Student: Which surface of the target does this minibinder cover?

Tutor: The target is an Fe2+/Zn2+ uptake regulation protein from Campylobacterales. The binder lays two helices across a patch of short helices and loops near its N-terminus. All structures and binding outcomes here are computational estimates, and none has been measured.

Student: The target sequence is MKLIEQIKNSGLKATPSRVELLESLYLSNSPQSYEDIRNNFSMDKATFYRNMATFEEKGFISSIESPDKRRYYEYVDKKHAHFFCLSCGNIECLREKIFELENYQIETITVKGYCPKCIKKDEV

The starting binder, our first incumbent, is SRVAFLRAIVRGIKKEMRKLSALVEGSPDEAISEYWLAEWLKVFPKFKRVNRMLQEAEAEERRRKKRQ

Folding the sequences together gives this model.
């Protein structure tokens, strides 16, 4: 399994909790909070956060703090920007938008605003 | 009830997975650890399938209670 090899090649033991978490994030199409996925795992909360910190240190995942102060996690494939809707809290991956500043090293890009659905709700 | 039935099954699968996880963690070398991880990987698809069924059953029960 490619993810098991990824874990081992980083120097980590391939434990069930690590395989379970990394696979779940790898297969997800959107960033996931602890609350989104807590019922999908057999591990406790402390084990979850320990593994997420380890995965972030190793570069397997990114953590994303949303405007609602919840922390979201996603498997790192390619760096990309995120859009946060300030009304509904929806998070979108902006994979097709390229953000470059010549001679800068950009680590993260976050766009905040109102999604099309929420704009239509405000048109009364 | 269907929800209660599925909860019991998921609890049993989770117990089996926790036992296998402890064996992975307690293994003295990599070969033994990998043997138990392979056993855990045989159970994991069953957990995913039944847990999804439980989540769907819980959602359906919530919809029924909301309509009452």
């Amino acid at each position: 399994m490619k993810l098991i090899e990824q874990i081992k090649n980083s120097g980590l033991k391939a434990t069930p909790s690590r395989v379970e978490l990394l696979e779940s994030l790898y297969l997800s199409n959107s960033p996931q909070s602890y609350e989104d996925i807590r019922n999908n795992f057999s591990m406790d909360k402390a084990t979850f956060y320990r593994n997420m910190a380890t995965f972030e240190e190793k570069g397997f995942i990114s953590s994303i703090e949303s405007p609602d102060k919840r922390r979201y996690y996603e498997y790192v494939d390619k760096k990309h920007a995120h859009f946060f809707c300030l009304s509904c809290g929806n998070i979108e991956c902006l994979r097709e938008k390229i953000f470059e500043l010549e001679n800068y090293q950009i680590e993260t890009i976050t766009v905040k605003g109102y999604c099309p659905k929420c704009i239509k709700k405000d048109e009364v | 009830s269907r929800v209660a039935f599925l909860r019991a099954i998921v609890r049993g699968i989770k117990k089996e997975m926790r036992k296998l996880s402890a064996l992975v963690e307690g293994s003295p070398d990599e070969a033994i650890s990998e043997y138990w991880l392979a056993e855990w990987l045989k159970v994991f698809p069953k957990f995913k399938r039944v847990n999804r069924m439980l989540q769907e059953a819980e959602a359906e029960e919530r919809r029924r209670k909301k309509r009452q």

What does the replacement S21T do?

Tutor: Ser21, in binder helix 1, rests against the target's Pro16. Predicted affinity is essentially unchanged, so the incumbent stays. Threonine keeps that contact, and its extra methyl apparently adds little.

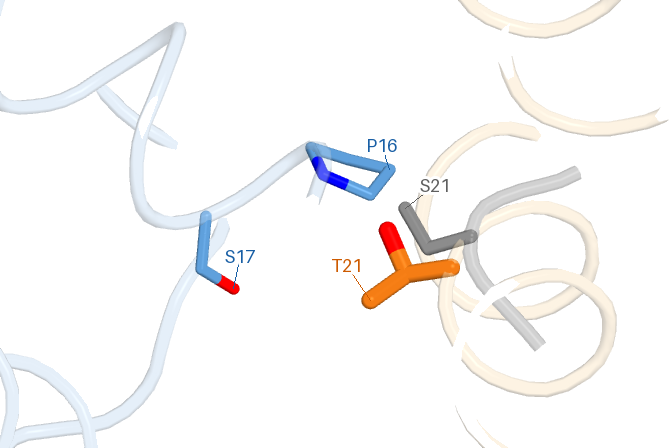
S21T beside target Pro16 and Ser17, with the old side chain gray, the new one orange and target residues blue. Here and below, any dashes link polar atoms that lie close in one sampled model; a bond that most other predictions lack is treated as absent in the text.

Student: And S27H with E34R?

Tutor: The binder's loop residue Ser27 grazes target Lys13, while Glu34 in helix 2 forms a salt bridge with target Lys8. The mutant is strongly disfavored by the calculation and has no reliable docked position. Arginine may repel Lys8, but the histidine could also be responsible.

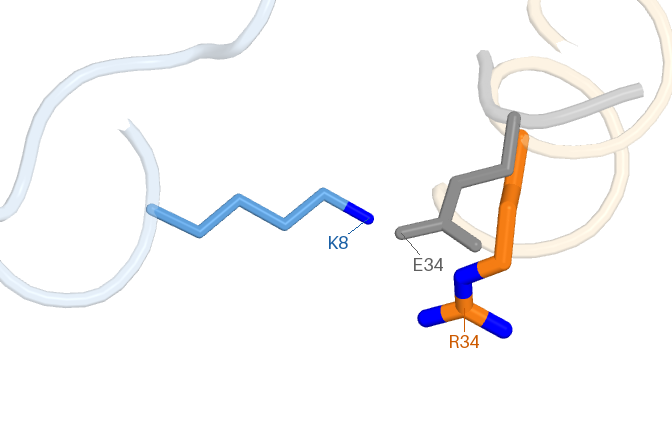
E34R with target Lys8.

Student: What about V24T with L37I?

Tutor: Binder Val24 and Leu37 both lean on target Pro16. Val24 also makes a backbone hydrogen bond to target Lys13, and Leu37 reaches target Ala14. Computed binding drops steeply, leaving the arrangement uncertain. A new hydroxyl or a shifted branch could each spoil the nonpolar fit around the proline.

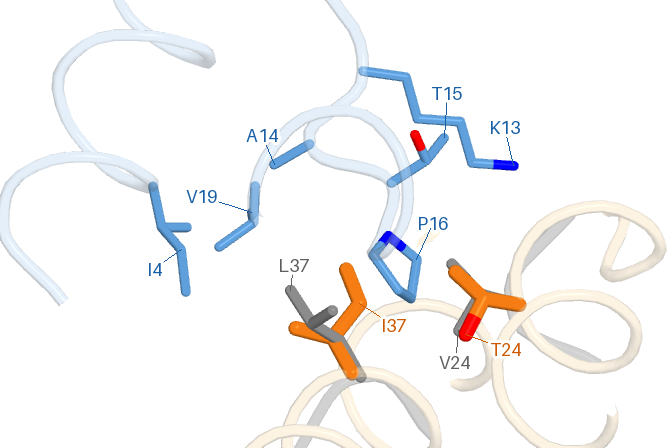
V24T and L37I around target Lys13, Ala14, Thr15 and Pro16.

Student: What happens with F47S?

Tutor: Phe47, in binder helix 2, lies against target Asn40. The modelled interface deteriorates sharply, and no dependable complex emerges. This is a lone replacement, so the position matters, probably because serine cannot cover the surface that the ring does.

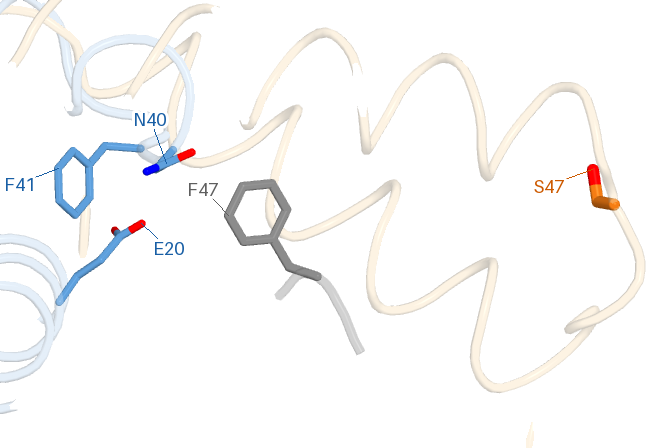
F47S overlaid on the incumbent's pose, with target Glu20, Asn40 and Phe41.

Student: How does S21N with A31E fare?

Tutor: Binder Ser21 touches target Pro16, and Ala31 in helix 2 has no lasting contact. Computed binding holds about level, and the incumbent stays. Asn21 hydrogen-bonds to target Ser17, including its backbone, while Glu31 finds no partner. Binder Lys14, Met17 and Arg18 gain contacts with target Ser42. However, the salt bridges to target Lys8 and Glu23 disappear, as does binder Trp40's contact with target Glu20. Gains and losses may cancel.

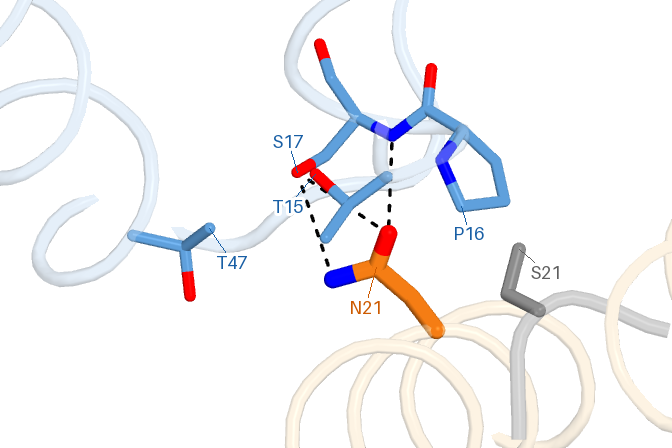
S21N with target Thr15, Pro16, Ser17 and Thr47.

Student: Suppose V24T is paired with F44L?

Tutor: Binder Val24 meets target Lys13 and Pro16, and Phe44 in helix 2 lies across target Glu20 and Glu23. Predicted affinity decreases, and the binder's placement is doubtful. Both mutants containing V24T lose ground, which casts suspicion on it, though removing the ring at 44 could contribute here.

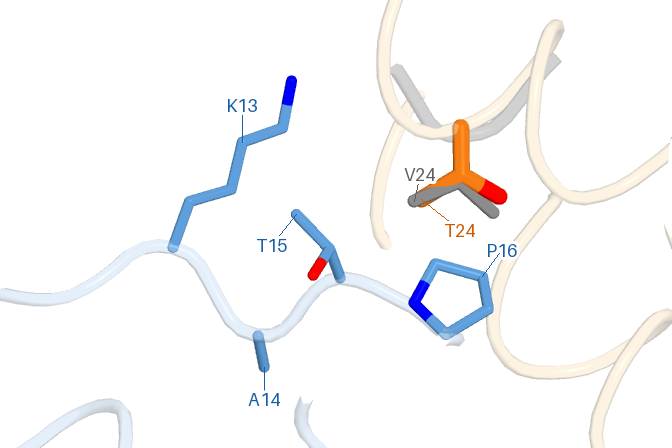
V24T with target Lys13, Ala14, Thr15 and Pro16.

Student: And F44Y alone?

Tutor: Starting from the same phenylalanine over the target's two glutamates, the modelled interface improves, and this mutant becomes the incumbent. Tyr44 keeps both contacts and adds a hydrogen bond to Glu23. The likely advantage is that the ring still covers the glutamates' carbon chains while the hydroxyl donates to a carboxylate.

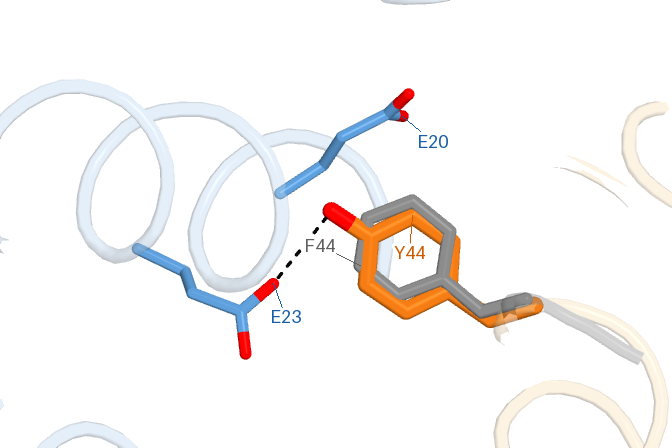
F44Y with target Glu20 and Glu23.

Student: What comes of E25R with Y44H?

Tutor: In the incumbent, Glu25 of helix 1 touches target Thr15 and makes a backbone hydrogen bond to target Lys13. Binder Tyr44 bonds to target Glu23. The pair is predicted to destabilize the complex greatly, with no trustworthy binding mode. Histidine may be too short to stand in for tyrosine, or arginine may be unwelcome near Lys13.

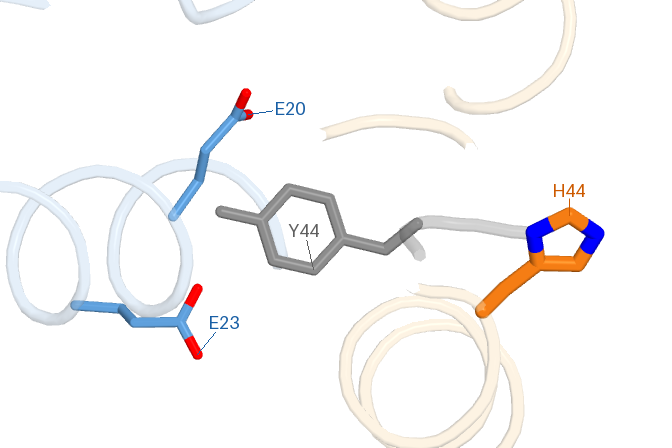
Y44H superimposed on the incumbent's pose, with target Glu20 and Glu23.

Student: How about M17H with W40I?

Tutor: Met17 in binder helix 1 just brushes target Glu20, whereas Trp40 in helix 2 spans target Pro16 and Glu20. Computed binding goes far down, and the docking is unresolved. Losing the broad indole ring is the likelier cause, although the two replacements are not separated.

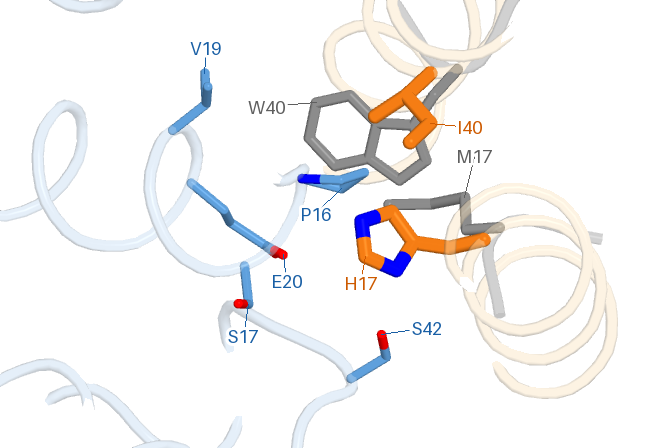
W40I and M17H placed on the incumbent's pose, near target Pro16, Val19, Glu20 and Ser42.

Student: What if S21N comes with S27T?

Tutor: Binder Ser21 contacts target Pro16, and Ser27 only skims target Lys13. Predicted affinity increases, and both replacements are carried forward. Asn21 stays against Pro16 and hydrogen-bonds to the backbone of target Ser17, while Thr27 makes a backbone hydrogen bond to Lys13. Binder Val24 gains target Thr15, though Leu37 loses target Ala14. The added bonds plausibly secure this stretch, but S21N was neutral in its earlier pairing, so neither replacement earns sole credit.

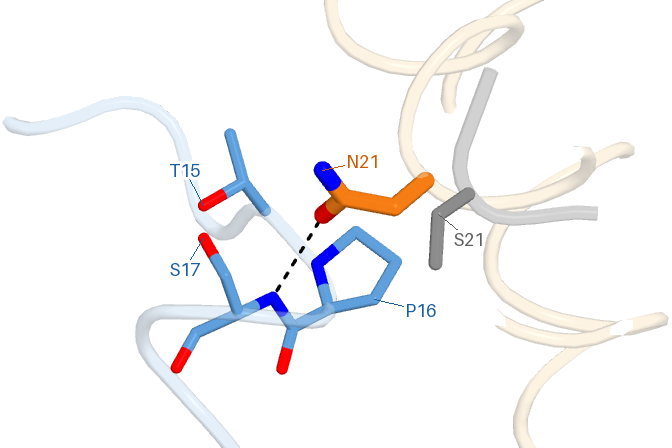
S21N with target Thr15, Pro16 and Ser17.

Student: And S33E with F47N?

Tutor: Ser33, in binder helix 2, is in faint contact with target Lys13, and Phe47 now rests on target Asn40 and Phe41. The calculation heavily disfavors this mutant and cannot place it reliably. As with F47S, a small polar residue replaces the ring, which may be explanation enough, though Glu33 could add to the loss.

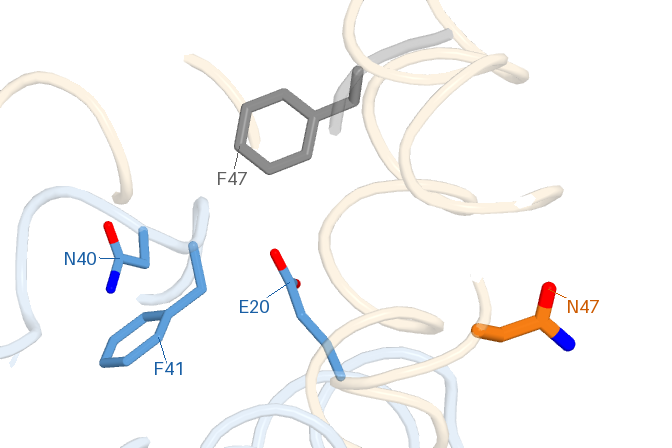
F47N overlaid on the incumbent's pose, with target Glu20, Asn40 and Phe41.

Student: What do T27Y and S33Y do together?

Tutor: Both binder positions neighbor target Lys13, Thr27 through its backbone bond and Ser33 only marginally. The modelled interface deteriorates severely, with no settled arrangement. Two large rings may crowd a spot that accommodates small residues.

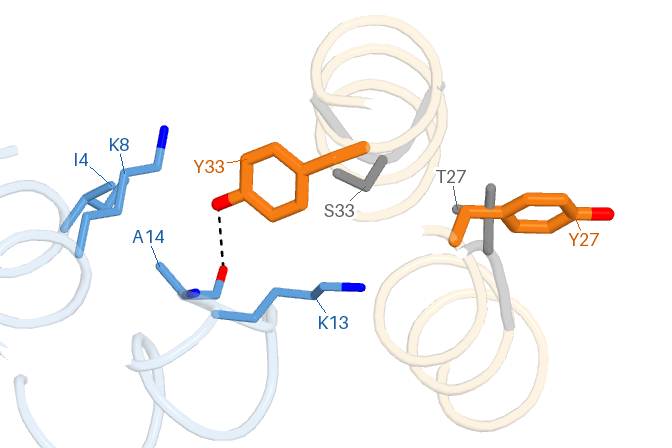
S33Y and T27Y with target Ile4, Lys8, Lys13 and Ala14.

Student: And T27W with Q55L?

Tutor: Binder Thr27 holds target Lys13, and Gln55, far along helix 2, hydrogen-bonds to target Asn40. Predicted affinity falls a long way, and the binder's position is uncertain. Leucine's side chain cannot make that hydrogen bond, and tryptophan again puts bulk in the loop. Either could be the cause.

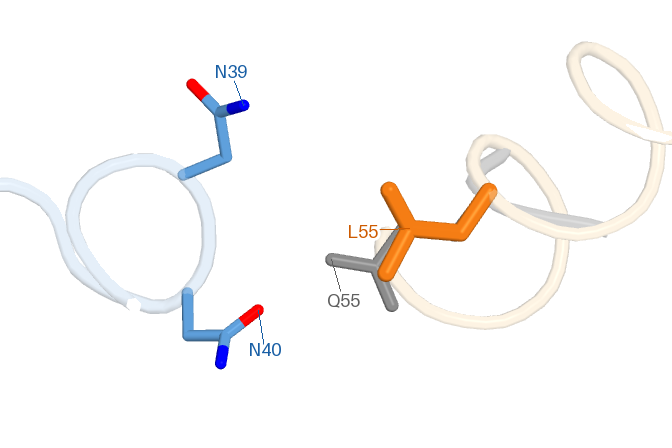
Q55L superimposed on the incumbent's pose, with target Asn39 and Asn40.

Student: What is predicted for E34Y?

Tutor: Binder Glu34 pairs with target Lys8. Computed binding goes down. Tyr34 hardly reaches the lysine, and binder Leu41 loses its contact with target Ile4. The cost could come from the missing charge pair or from the ring disturbing nearby packing.

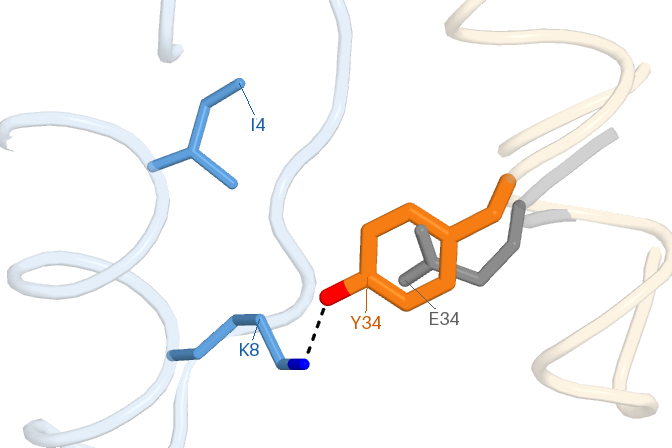
E34Y with target Ile4 and Lys8.

Student: And N51Q?

Tutor: Asn51, in binder helix 2, hydrogen-bonds to the backbone of target Asn39. The mutant is disfavored by the calculation. Gln51 keeps the bond and touches target Asn40, and binder Lys14 gains a bond to the backbone of target Phe41. But binder Leu41 leaves target Ile4, and binder Lys48 loses its salt bridge with target Glu23. The longer side chain may nudge the helix out of place.

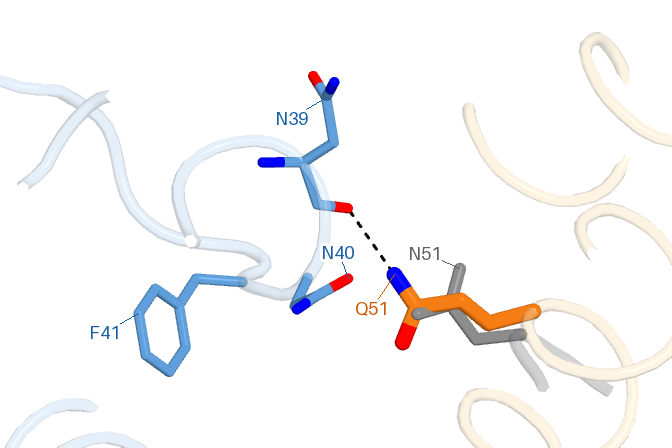
N51Q with target Asn39, Asn40 and Phe41.

Student: What about I13L with Y44W?

Tutor: Ile13 in binder helix 1 has no persistent target contact, while Tyr44 covers target Glu20 and Glu23 and bonds to the latter. The pair is predicted to stabilize the complex and becomes the incumbent. Trp44 keeps those interactions, and binder Trp40 gains a hydrogen bond to Glu20. An indole offers a broader face while still supplying a donor, which may explain the gain. Leu13 stays off the target, but an indirect contribution remains possible.

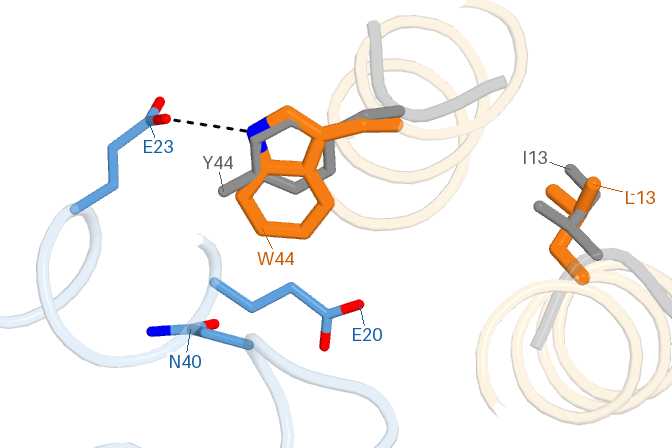
Y44W and I13L, with target Glu20, Glu23 and Asn40.

Student: How does L20M with E34A turn out?

Tutor: Leu20 in binder helix 1 lightly touches target Pro16, and Glu34 bridges to target Lys8. Predicted affinity is about the same, so the incumbent is kept. Met20 is just as peripheral, and Ala34 has no steady partner. Unless methionine compensates, the salt bridge looks dispensable, suggesting that tyrosine's trouble at 34 is more about bulk than lost charge.

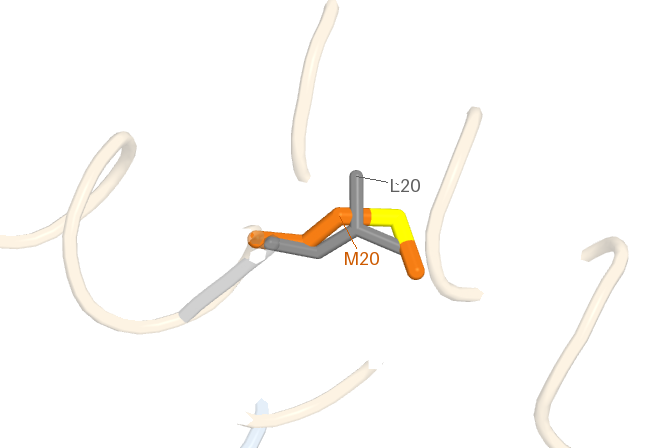
L20M, with no target residue close enough to be drawn.

Student: And S33R with K48L?

Tutor: Binder Ser33 sits at the fringe of target Lys13, and Lys48 in helix 2 forms a salt bridge with target Glu23. The modelled interface deteriorates drastically, leaving no credible docking. Arginine brings bulk and like charge toward Lys13, while leucine removes a charge pair. That bridge also vanishes in the neutral S21N and A31E mutant, so its loss alone may not explain this.

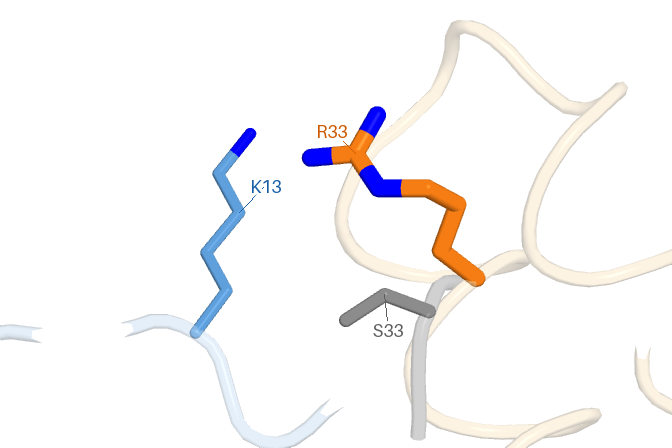
S33R with target Lys13.

Student: Which design is best overall?

Tutor: The incumbent carrying I13L, S21N, S27T and F44W, the latter reached by way of tyrosine. Its predicted affinity is far above that of the start, and its interface is modelled with confidence.

Its sequence is SRVAFLRAIVRGLKKEMRKLNALVEGTPDEAISEYWLAEWLKVWPKFKRVNRMLQEAEAEERRRKKRQ

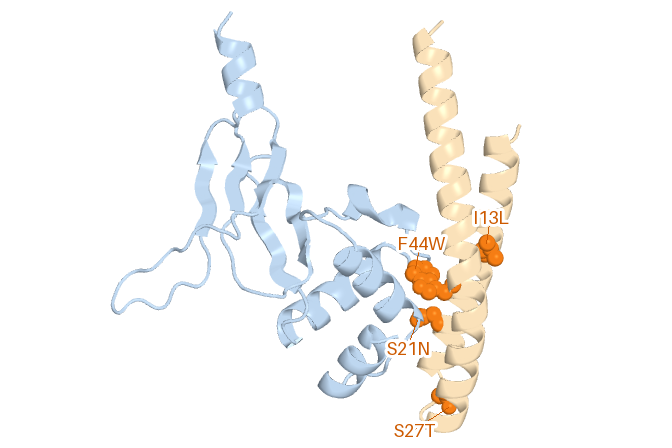
The whole final complex, with the target pale blue, the binder pale orange and side chains that differ from the start as orange spheres.

Student: So what does this target want from a binder?

Tutor: The predictions favor nonpolar cover around target Pro16, supplied by binder Val24, Leu37 and Trp40, with Leu37 and Leu41 meeting target Ile4. Over target Glu20 and Glu23, they favor large aromatic residues that can donate hydrogen bonds, Trp40 and Trp44, with binder Lys48 alongside. Binder position 47 needs a ring like phenylalanine against target Asn40 and Phe41, judging by the small polar alternatives.

Compact polar residues suit the edges: binder Asn21 at target Ser17, Thr27 at target Lys13 and Asn51 at the backbone of target Asn39. Binder Gln55 adds a bond to target Asn40.

The calculations argue against shrinking Phe47, lengthening Asn51 or putting tyrosine at 34, although alanine there appears tolerated. On the weaker evidence of paired replacements, they also discourage threonine at 24, smaller residues at 40 and 44, and bulk at 27 and 33 or added positive charge near the target's Lys8 and Lys13.